# Mutating a minibinder against ribosomal RNA small subunit methyltransferase G

The starting design was a 64-residue minibinder set against ribosomal RNA small subunit methyltransferase G from Actinomycetota. Nothing was assayed: all structures and effects on binding were a model's predictions.

Target sequence: MTPSTRWTGCRRSRRARTPAVGWSSSPHDDDGDPCRTRWPRFRRGHRHVGPPSMTSTSPLVEVLERARTLGVLGPGPVADHIVHADRFVQALSVLPEGSQVVDLGSGGGIPGLVIAERCPHLQVVLLDAMARRTTLLVEAVARLGWEERVSVVLARAEDAGRDAVMRGAFDAVTARSFGPPATVAECAAPLLRVEGLLIVSEPPDQPDRWPVEGLEPLGLRPERTTIGGLQVLRQFERCPERFPRRVGVPAKRPLF

Starting design: MIQYIIVLPMRDKNGESIGSEVFSFTRTPETSDEEIRRRYRAMMQYRRDYRRELREFREELRRR

Folding the sequences together gives this model.
Amino acid sequence: MTPSTRWTGCRRSRRARTPAVGWSSSPHDDDGDPCRTRWPRFRRGHRHVGPPSMTSTSPLVEVLERARTLGVLGPGPVADHIVHADRFVQALSVLPEGSQVVDLGSGGGIPGLVIAERCPHLQVVLLDAMARRTTLLVEAVARLGWEERVSVVLARAEDAGRDAVMRGAFDAVTARSFGPPATVAECAAPLLRVEGLLIVSEPPDQPDRWPVEGLEPLGLRPERTTIGGLQVLRQFERCPERFPRRVGVPAKRPLF
Amino acid sequence: MIQYIIVLPMRDKNGESIGSEVFSFTRTPETSDEEIRRRYRAMMQYRRDYRRELREFREELRRR
């Protein structure tokens, strides 16, 4: 059965054909105006998202174990990473269906992949600056079958925060181990819509990491939360256009 | 540089998964904001249309 829908006004990137991640088997000349003519269909038996296996290990756990083995997840058992990620799931429960969430510096997919699995009502973007990590995230999305609502972006957070598509587009930003508070705040605030939430992991016994005076220039305010190990901040007004500063500066010269 | 990536499911005539296709495009410094908005909207529309066509295909299979 051949699809009849046409796609217009788009140009495919040559990088989309790199075989490192679920590649297309049809090498096509894509110049001219391929977005206006037809959609390619590909038939290739590769890493399928098939029915659950006879094993007791879930596909999510399998993906995260691979990430840990490849050194992109951080130390400790996968189960502990999932427990930690469930705190983010709890914080996101207030968001309505169709809400847009970006996982900043997603890495091996914590919390991003757990959010995608446990919050099927959300649209999830997995953002990371490292091509090796985004390759693994693409494999995970394919393995887990989330094609309609999960996408991957290879970018520096600062570049994403100035991008016409991503700036101001998100109802929430999640971050774990992304950087110090000032770095995270400056990288996240540009991505949030007004009234959007920044949800970040928080070390225990560290008061006053999120000073109101340092956050206010970005349009952020901290909010109280009952969820342990997290800080929630609200974007109370649009982040000023001067932020984020250029790549590297939020980490090298933090605002506070 | 920003690369936007989506994954599309591939299914056989019986509706069984046979893999995934990766579709992406890359923003360069020379790419205008208007062009990026247009390309991104087109990519998202393509994903929606693909999903709709796949759903219609599955309904056709059930009539057999």
């Amino acid at each position: 059965m051949t699809p009849s829908t046409r796609w217009t006004g788009c140009r495919r990137s040559r990088r989309a054909r790199t075989p490192a991640v679920g590649w297309s088997s049809s090498p096509h000349d894509d110049d001219g105006d391929p977005c206006r003519t037809r959609w390619p269909r590909f038939r290739r038996g590769h890493r399928h998202v098939g029915p659950p296996s006879m094993t007791s290990t879930s596909p999510l756990v399998e993906v995260l174990e691979r990430a840990r083995t490849l050194g992109v997840l951080g130390p400790g058992p996968v189960a502990d990473h999932i427990v930690h990620a469930d705190r983010f799931v709890q914080a996101l429960s207030v968001l309505p269906e169709g809400s847009q969430v970006v996982d900043l510096g997603s890495g091996g997919g914590i919390p991003g992949l757990v959010i995608a699995e446990r919050c099927p009502h959300l649209q999830v973007v997995l953002l990371d600056a490292m091509a090796r990590r985004t390759t693994l995230l693409v494999e995970a999305v394919a393995r887990l079958g989330w094609e309609e609502r999960v996408s991957v972006v290879l970018a520096r957070a600062e570049d994403a925060g100035r991008d016409a598509v991503m700036r101001g587009a998100f109802d929430a930003v999640t971050a774990r181990s992304f950087g110090p508070p000032a770095t995270v705040a400056e990288c996240a605030a540009p991505l949030l819509r007004v009234e959007g939430l920044l949800i970040v992991s928080e070390p225990p016994d560290q008061p006053d990491r999120w000073p109101v005076e340092g956050l206010e220039p970005l349009g952020l305010r901290p909010e109280r939360t009952t969820i342990g190990g997290l800080q929630v901040l609200r974007q109370f007004e649009r982040c000023p256009e001067r932020f984020p500063r250029r790549v590297g500066v939020p980490a090298k010269r933090p605002l506070f | 540089m920003i690369q936007y990536i989506i994954v599309l499911p591939m299914r056989d005539k019986n509706g069984e998964s046979i893999g995934s296709e990766v579709f992406s495009f890359t923003r360069t410094p020379e790419t205008s904001d208007e062009e990026i908005r247009r390309r991104y909207r087109a990519m998202m529309q393509y994903r929606r249309d693909y999903r709709r066509e796949l759903r219609e295909f599955r309904e056709e299979l059930r009539r057999r």

The binder's first strand paired with a target strand, Q3 and I5 forming backbone hydrogen bonds with target L154 and V152. Binder I2 rested on target A155, D159 and D163, and binder Y4 and R27 made polar contacts with that aspartate. Binder V7 met target V141 and A142, while the binder's helix ran past target A164, V165 and E148.

Each mutant was built on and compared with the template, the best design up to that point. Mutations always refer to the binder.

## L8R and M10H

In the second strand, L8 had grazed target E147 and M10 had rested on target R43. The mutant came out far behind in the prediction. Neither new residue held a steady contact, and the binder shifted, losing packing against target V141 and W7. More polar side chains may have suited this strand poorly, though neither mutation was tested alone.

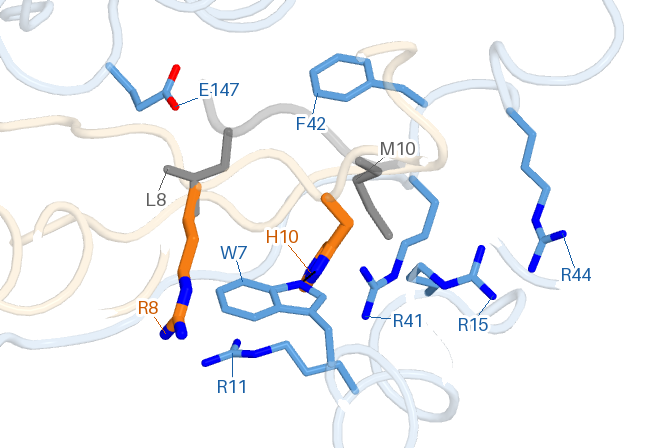
L8R and M10H near target R41, F42 and E147, with old side chains gray, new ones orange and target residues blue. Throughout, dashed lines are the polar contacts of just the one model drawn; the description keeps to bonds found in a majority of the models.

## I5F, I18L and G19T

I5 had packed against target V138 and V152, while I18 and G19, in the third strand, had skimmed the region around target R44. The predicted effect was negative. F5 kept the same partners, and L18 and T19 made only faint contacts. The rigid ring may have fitted less comfortably, but the contacts gave no clear explanation.

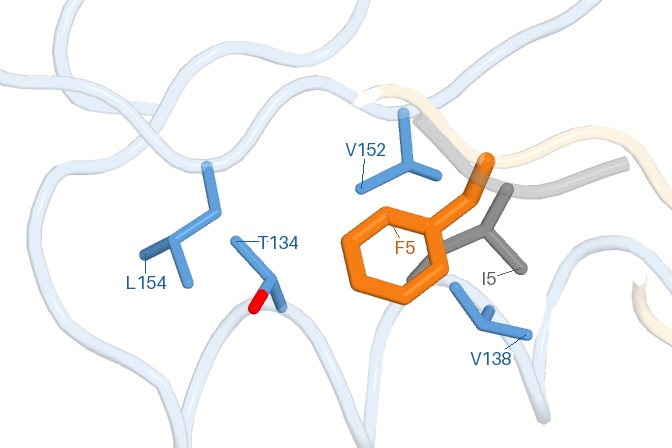
I5F among target T134, V138, V152 and L154.

## V7L, S24V and A42S

Loop residue V7 had sat on target V141 and A142, strand residue S24 had lacked a partner, and helix residue A42 had engaged target W7. The prediction was essentially unchanged, so the template stayed. L7 added target E147 and V24 brushed target C35, but S42 lost W7 and the helix lost contacts with target E148. Gains and losses may have cancelled.

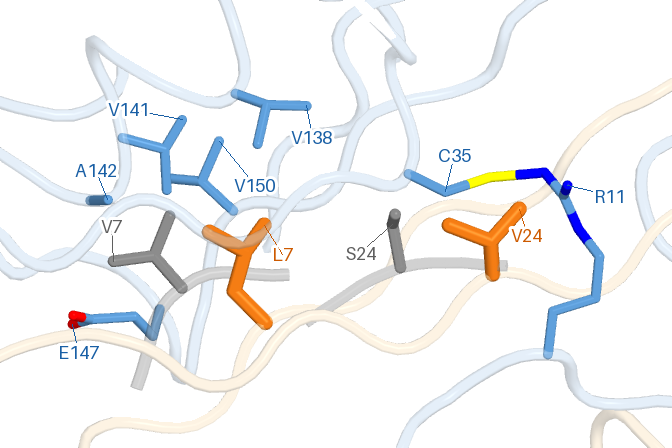
V7L and S24V with target C35, V141, A142 and E147.

## I2R and V22F

I2 had covered target A155, D159 and D163, and loop residue V22 had leaned on target V21 and G22. This mutant was a far poorer predicted binder. It could not be placed reliably, leaving no new contacts to interpret. Either larger side chain might have disrupted a close fit.

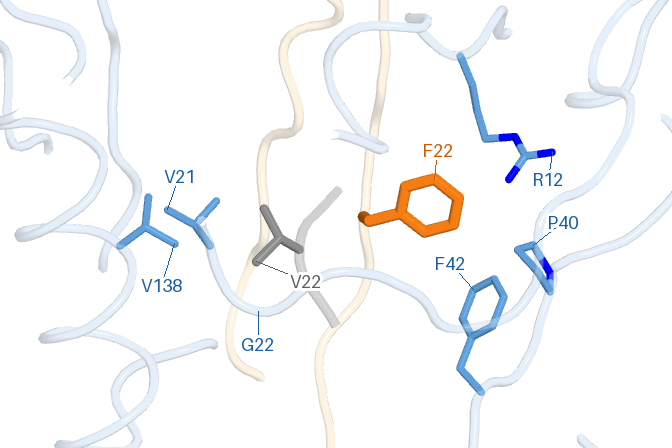
V22F, laid onto the template's pose, near target V21, G22 and V138.

## F23P

Loop residue F23 had lain against target R12. The mutant came out ahead in the prediction and became the template. P23 had no lasting target contact, and binder A42 stopped packing against target W7 as the pose moved. Contacts did not explain the gain; proline restricts the backbone and may have favored a useful loop shape.

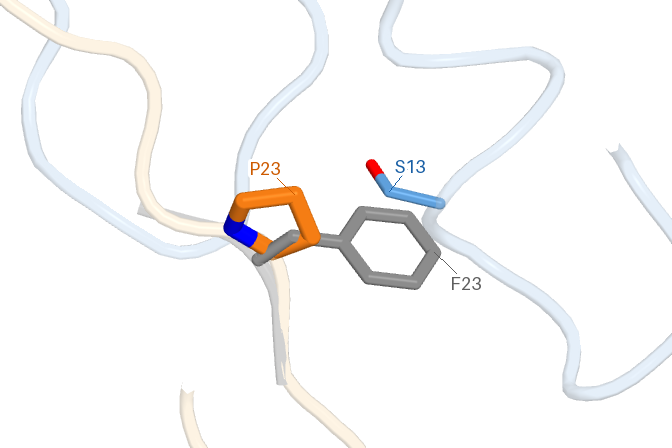
F23P near target S13, with the old binder laid onto the new pose.

## M10I, R11V and F25V

Of these strand residues, only M10 had held a steady partner, target R43. The predicted effect was positive, and all three mutations were carried forward. I10 and V11 only brushed target P40, but in the shifted pose binder Y4 reached target V153, binder R47 hydrogen-bonded to the backbone of target V150, and binder Y50 met target W39. Beta-branched residues favor strands, so together they may have steadied the sheet.

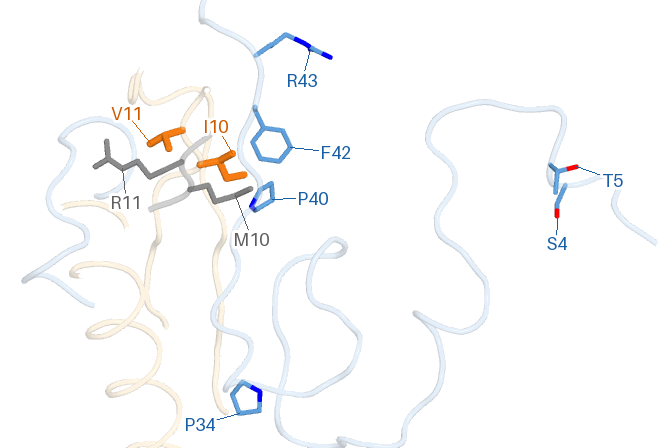
M10I and R11V beside target P40, F42 and R43.

## M1V and I6M

Flanking the first strand, M1 had lightly touched target L154, A155 and D159, and I6 had grazed target S151. The result was a poorer predicted binder. V1 kept its faint contacts, while M6 had none that persisted. Contacts with target V150 and W39 gave way to others around target R43, perhaps an unfavorable exchange.

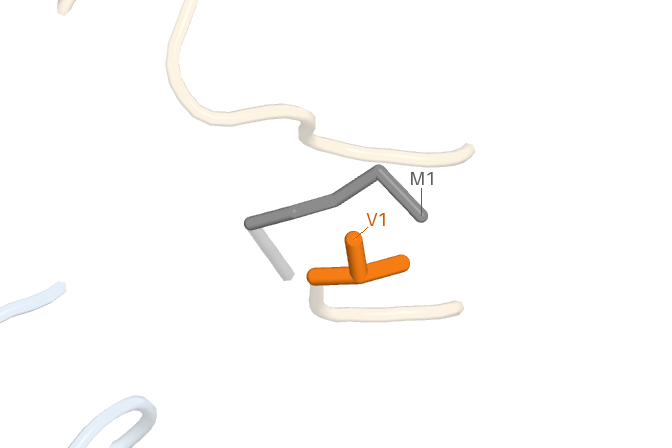
M1V, with no target residue close enough to draw.

## I18T

I18 had loosely bordered target residues F42 through G45. In the prediction, the mutant fell far behind. No dependable pose emerged. Such light contacts hardly accounted for the loss, but threonine is smaller and more polar, so the third strand may have needed a hydrophobic residue here to hold its shape.

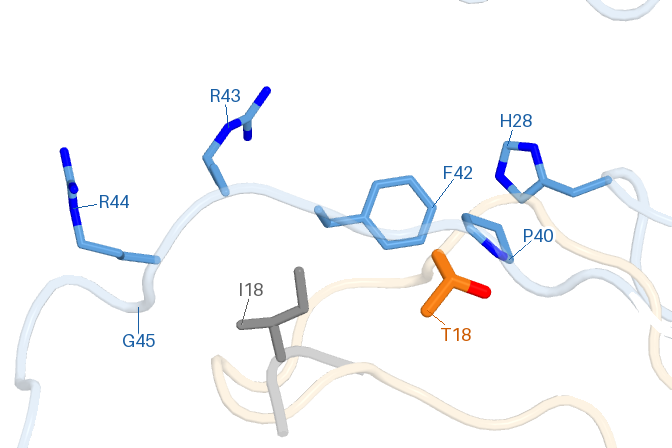
I18T, laid onto the template's pose, near target F42, R43, R44 and G45.

## Y46F and R51F

On the helix, Y46 had packed against target P34 and C35, and R51 had formed a salt bridge with target E148. The pair gave a better predicted binder, which became the template. F46 had no steady partner, while F51 lay across target E147 and E148. Binder R47 now packed against E148 too, and binder R55 took over the salt bridge. The helix may thus have gained packing while keeping charge pairing, although neither mutation was isolated.

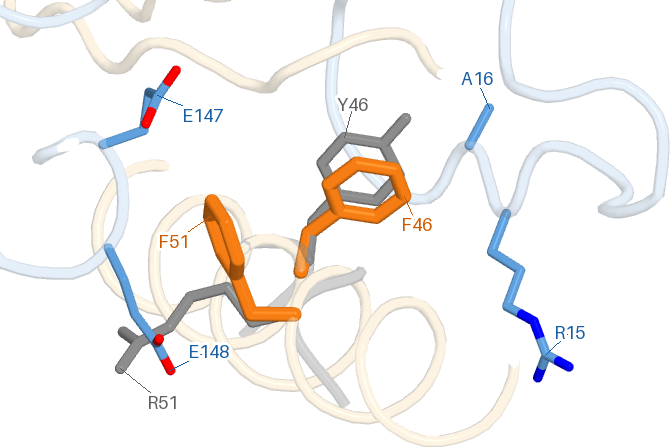
Y46F and R51F with target E147 and E148, the old binder laid onto the new pose.

## Q3E and I18V

Q3 had paired with the backbone of target L154, and I18 by now had no regular target contact. The mutant came out level in the prediction and was not kept. E3 preserved the pairing, which needs no particular side chain. V18 also lacked a partner and, unlike threonine, may have retained enough hydrophobic character.

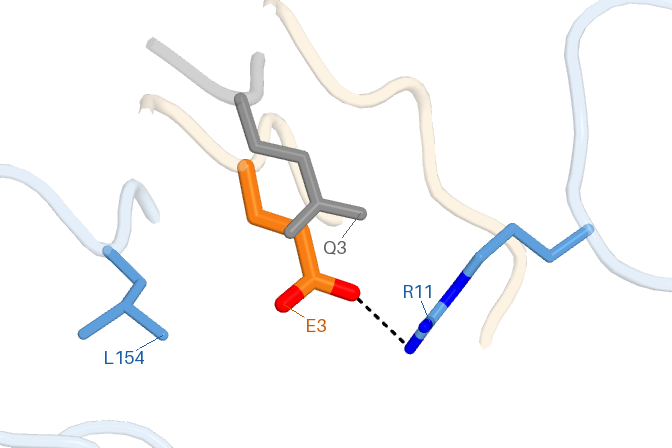
Q3E beside target R11 and L154.

## V7M, E21D and E60D

V7 had nestled among target V138, V141, A142 and E147. Strand residue E21 had been unengaged, and helix residue E60 had paired with target R11. The predicted effect was neutral, leaving the template in place. D21 gained salt bridges with target R38 and R43, possibly offsetting the loss of target A142 by M7 and target R11 by D60.

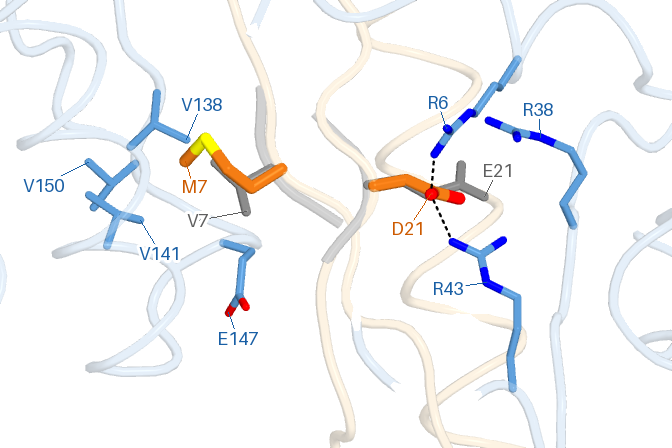
V7M and E21D with target R38, R43, V138 and V141, the old binder laid onto the new pose.

## L8Y

Strand residue L8 had no consistent partner in this template. The prediction hardly moved, and leucine was retained. Y8 just reached target E147, while binder V7 slipped off target V141. Bulk alone seemed tolerable here, suggesting that the earlier L8R mutant had suffered from its charge or from M10H.

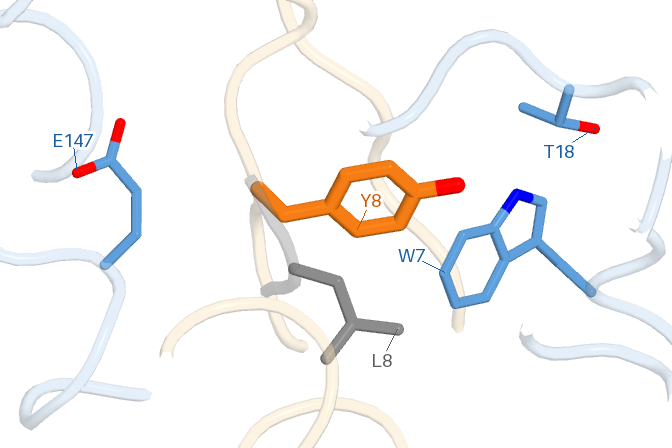
L8Y near target W7, T18 and E147.

## V11I and E53W

Strand residue V11 had grazed target G9, and helix residue E53 had made no stable contact. The mutant was a comparable predicted binder and was set aside. I11 found no steady partner and W53 only skimmed target T2, so the added nonpolar surface probably went unused.

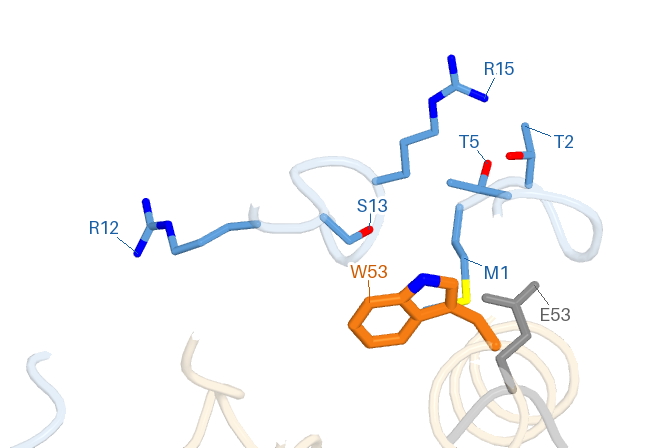
E53W near target T2, T5 and R12.

## I5M and I36V

I5 had met target V152 through both backbone bonding and packing, and helix residue I36 had rested on target V165. The predicted effect was negligible, and the template stood. Both replacements kept those contacts, with M5 also reaching target L154. Flexible methionine may have fitted more readily than the earlier phenylalanine.

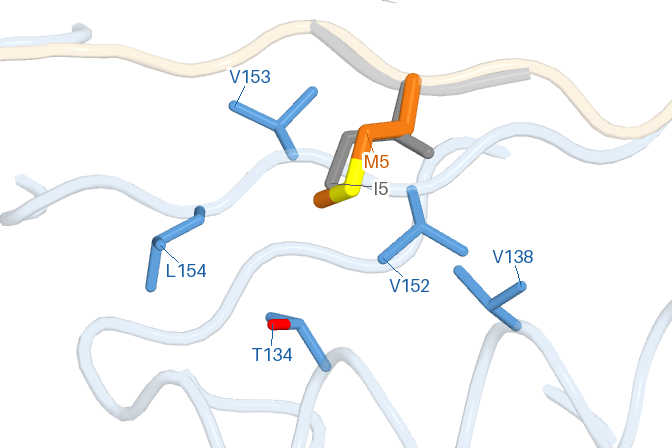
I5M with target V138, V152 and L154, the old binder laid onto the new pose.

## R37Q and F51L

Along the helix, R37 had leaned on target A164, and F51 on target E147 and E148. The mutant roughly tied with the template in the prediction and was not adopted. Q37 and L51 kept the same partners, suggesting that this packing required neither a charge at 37 nor a ring at 51.

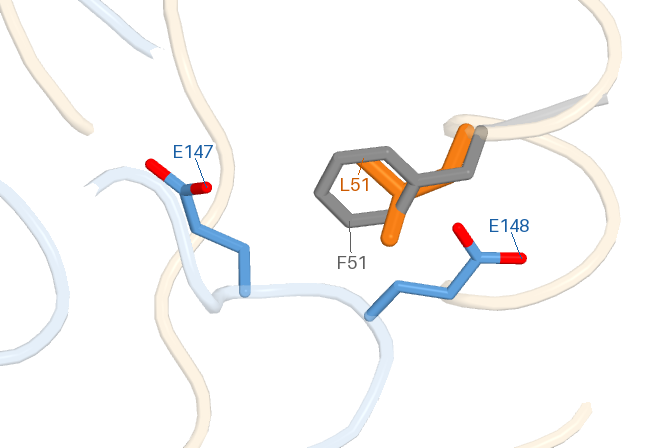
F51L against target E147 and E148, the old binder laid onto the new pose.

## E60K

Near the helix's end, E60 had formed a salt bridge with target R11. Reversing the charge left predicted binding about the same, and glutamate stayed. K60 held no target contact. The bridge probably contributed little, as is common for charge pairs at an interface's edge.

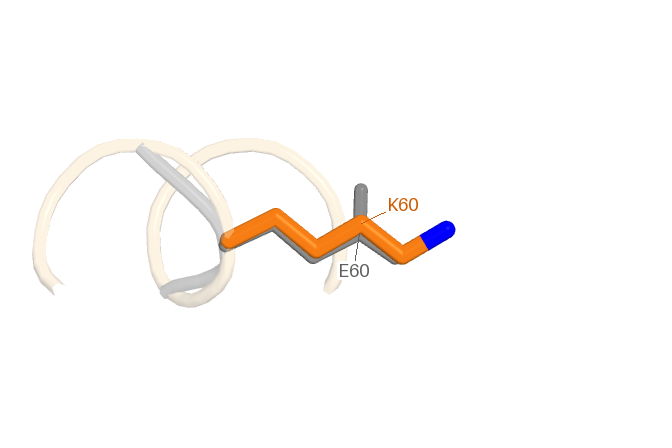
E60K, the old binder laid onto the new pose, with no target residue near enough to draw.

## I2K, L54W and F57E

I2 had packed against target A155, D159 and D163. On the helix, L54 had lacked a partner and F57 had brushed target R11. The predicted effect was strongly negative, and no trustworthy pose remained. The resemblance to the I2R mutant suggested that position 2 disfavored long, charged side chains, though replacing two hydrophobic helix residues could also have disturbed the fold.

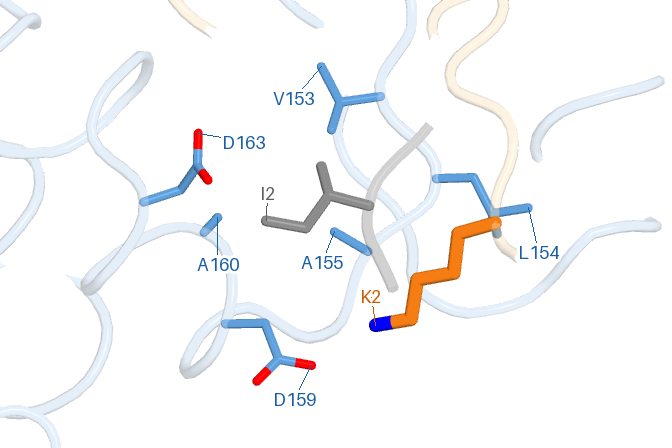
I2K, laid onto the template's pose, among target A155, D159 and D163.

## Q3M

In the first strand, Q3 had hydrogen-bonded to target L154. The mutant came out neither ahead nor behind in the prediction and was not kept. M3 maintained the backbone pairing, as glutamate had, again implying that the side chain mattered little.

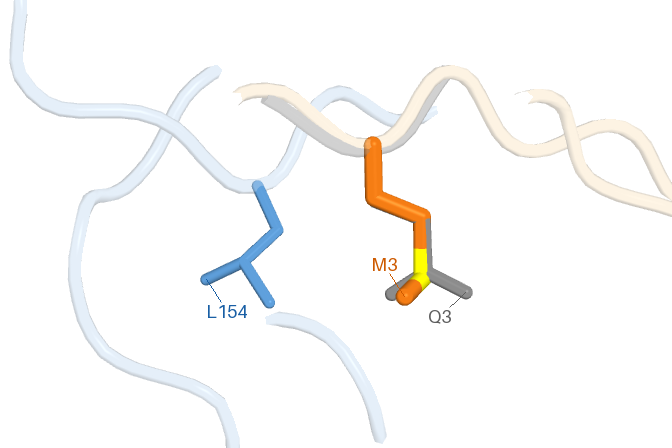
Q3M beside target L154, the old binder laid onto the new pose.

## The best design and what the predictions favored

The best design carried M10I, R11V, F23P, F25V, Y46F and R51F. It was a far better predicted binder than the start, with a confidently modelled interface.

Final sequence: MIQYIIVLPIVDKNGESIGSEVPSVTRTPETSDEEIRRRYRAMMQFRRDYFRELREFREELRRR

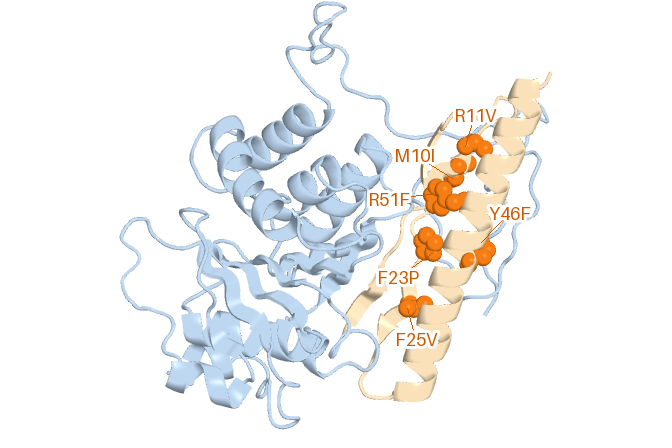
The final complex, target pale blue and binder pale orange, with side chains that differ from the start as orange spheres.

The predictions favored a binder strand paired with target V152 and L154, supported by aliphatic side chains at binder positions 2, 5 and 7. Position 3 accepted varied chemistry. Binder Y4 and R27 supplied polar partners for target D163, while Y4, I36 and Y40 covered target V165; of these, only I36 was varied. At target E147 and E148, the favored arrangement was phenylalanine or leucine at binder position 51, flanked by R47 and R55.

Away from this core, the predictions favored proline at 23, beta-branched residues at 10, 11 and 25 as a group, and a hydrophobic residue at 18. Peripheral salt bridges appeared to matter little. The clearest mutation to avoid was I18T. With less certainty, because other mutations came along, the predictions also disfavored polar replacements at 8 and 10, and positive charge at position 2 despite the target aspartates beside it.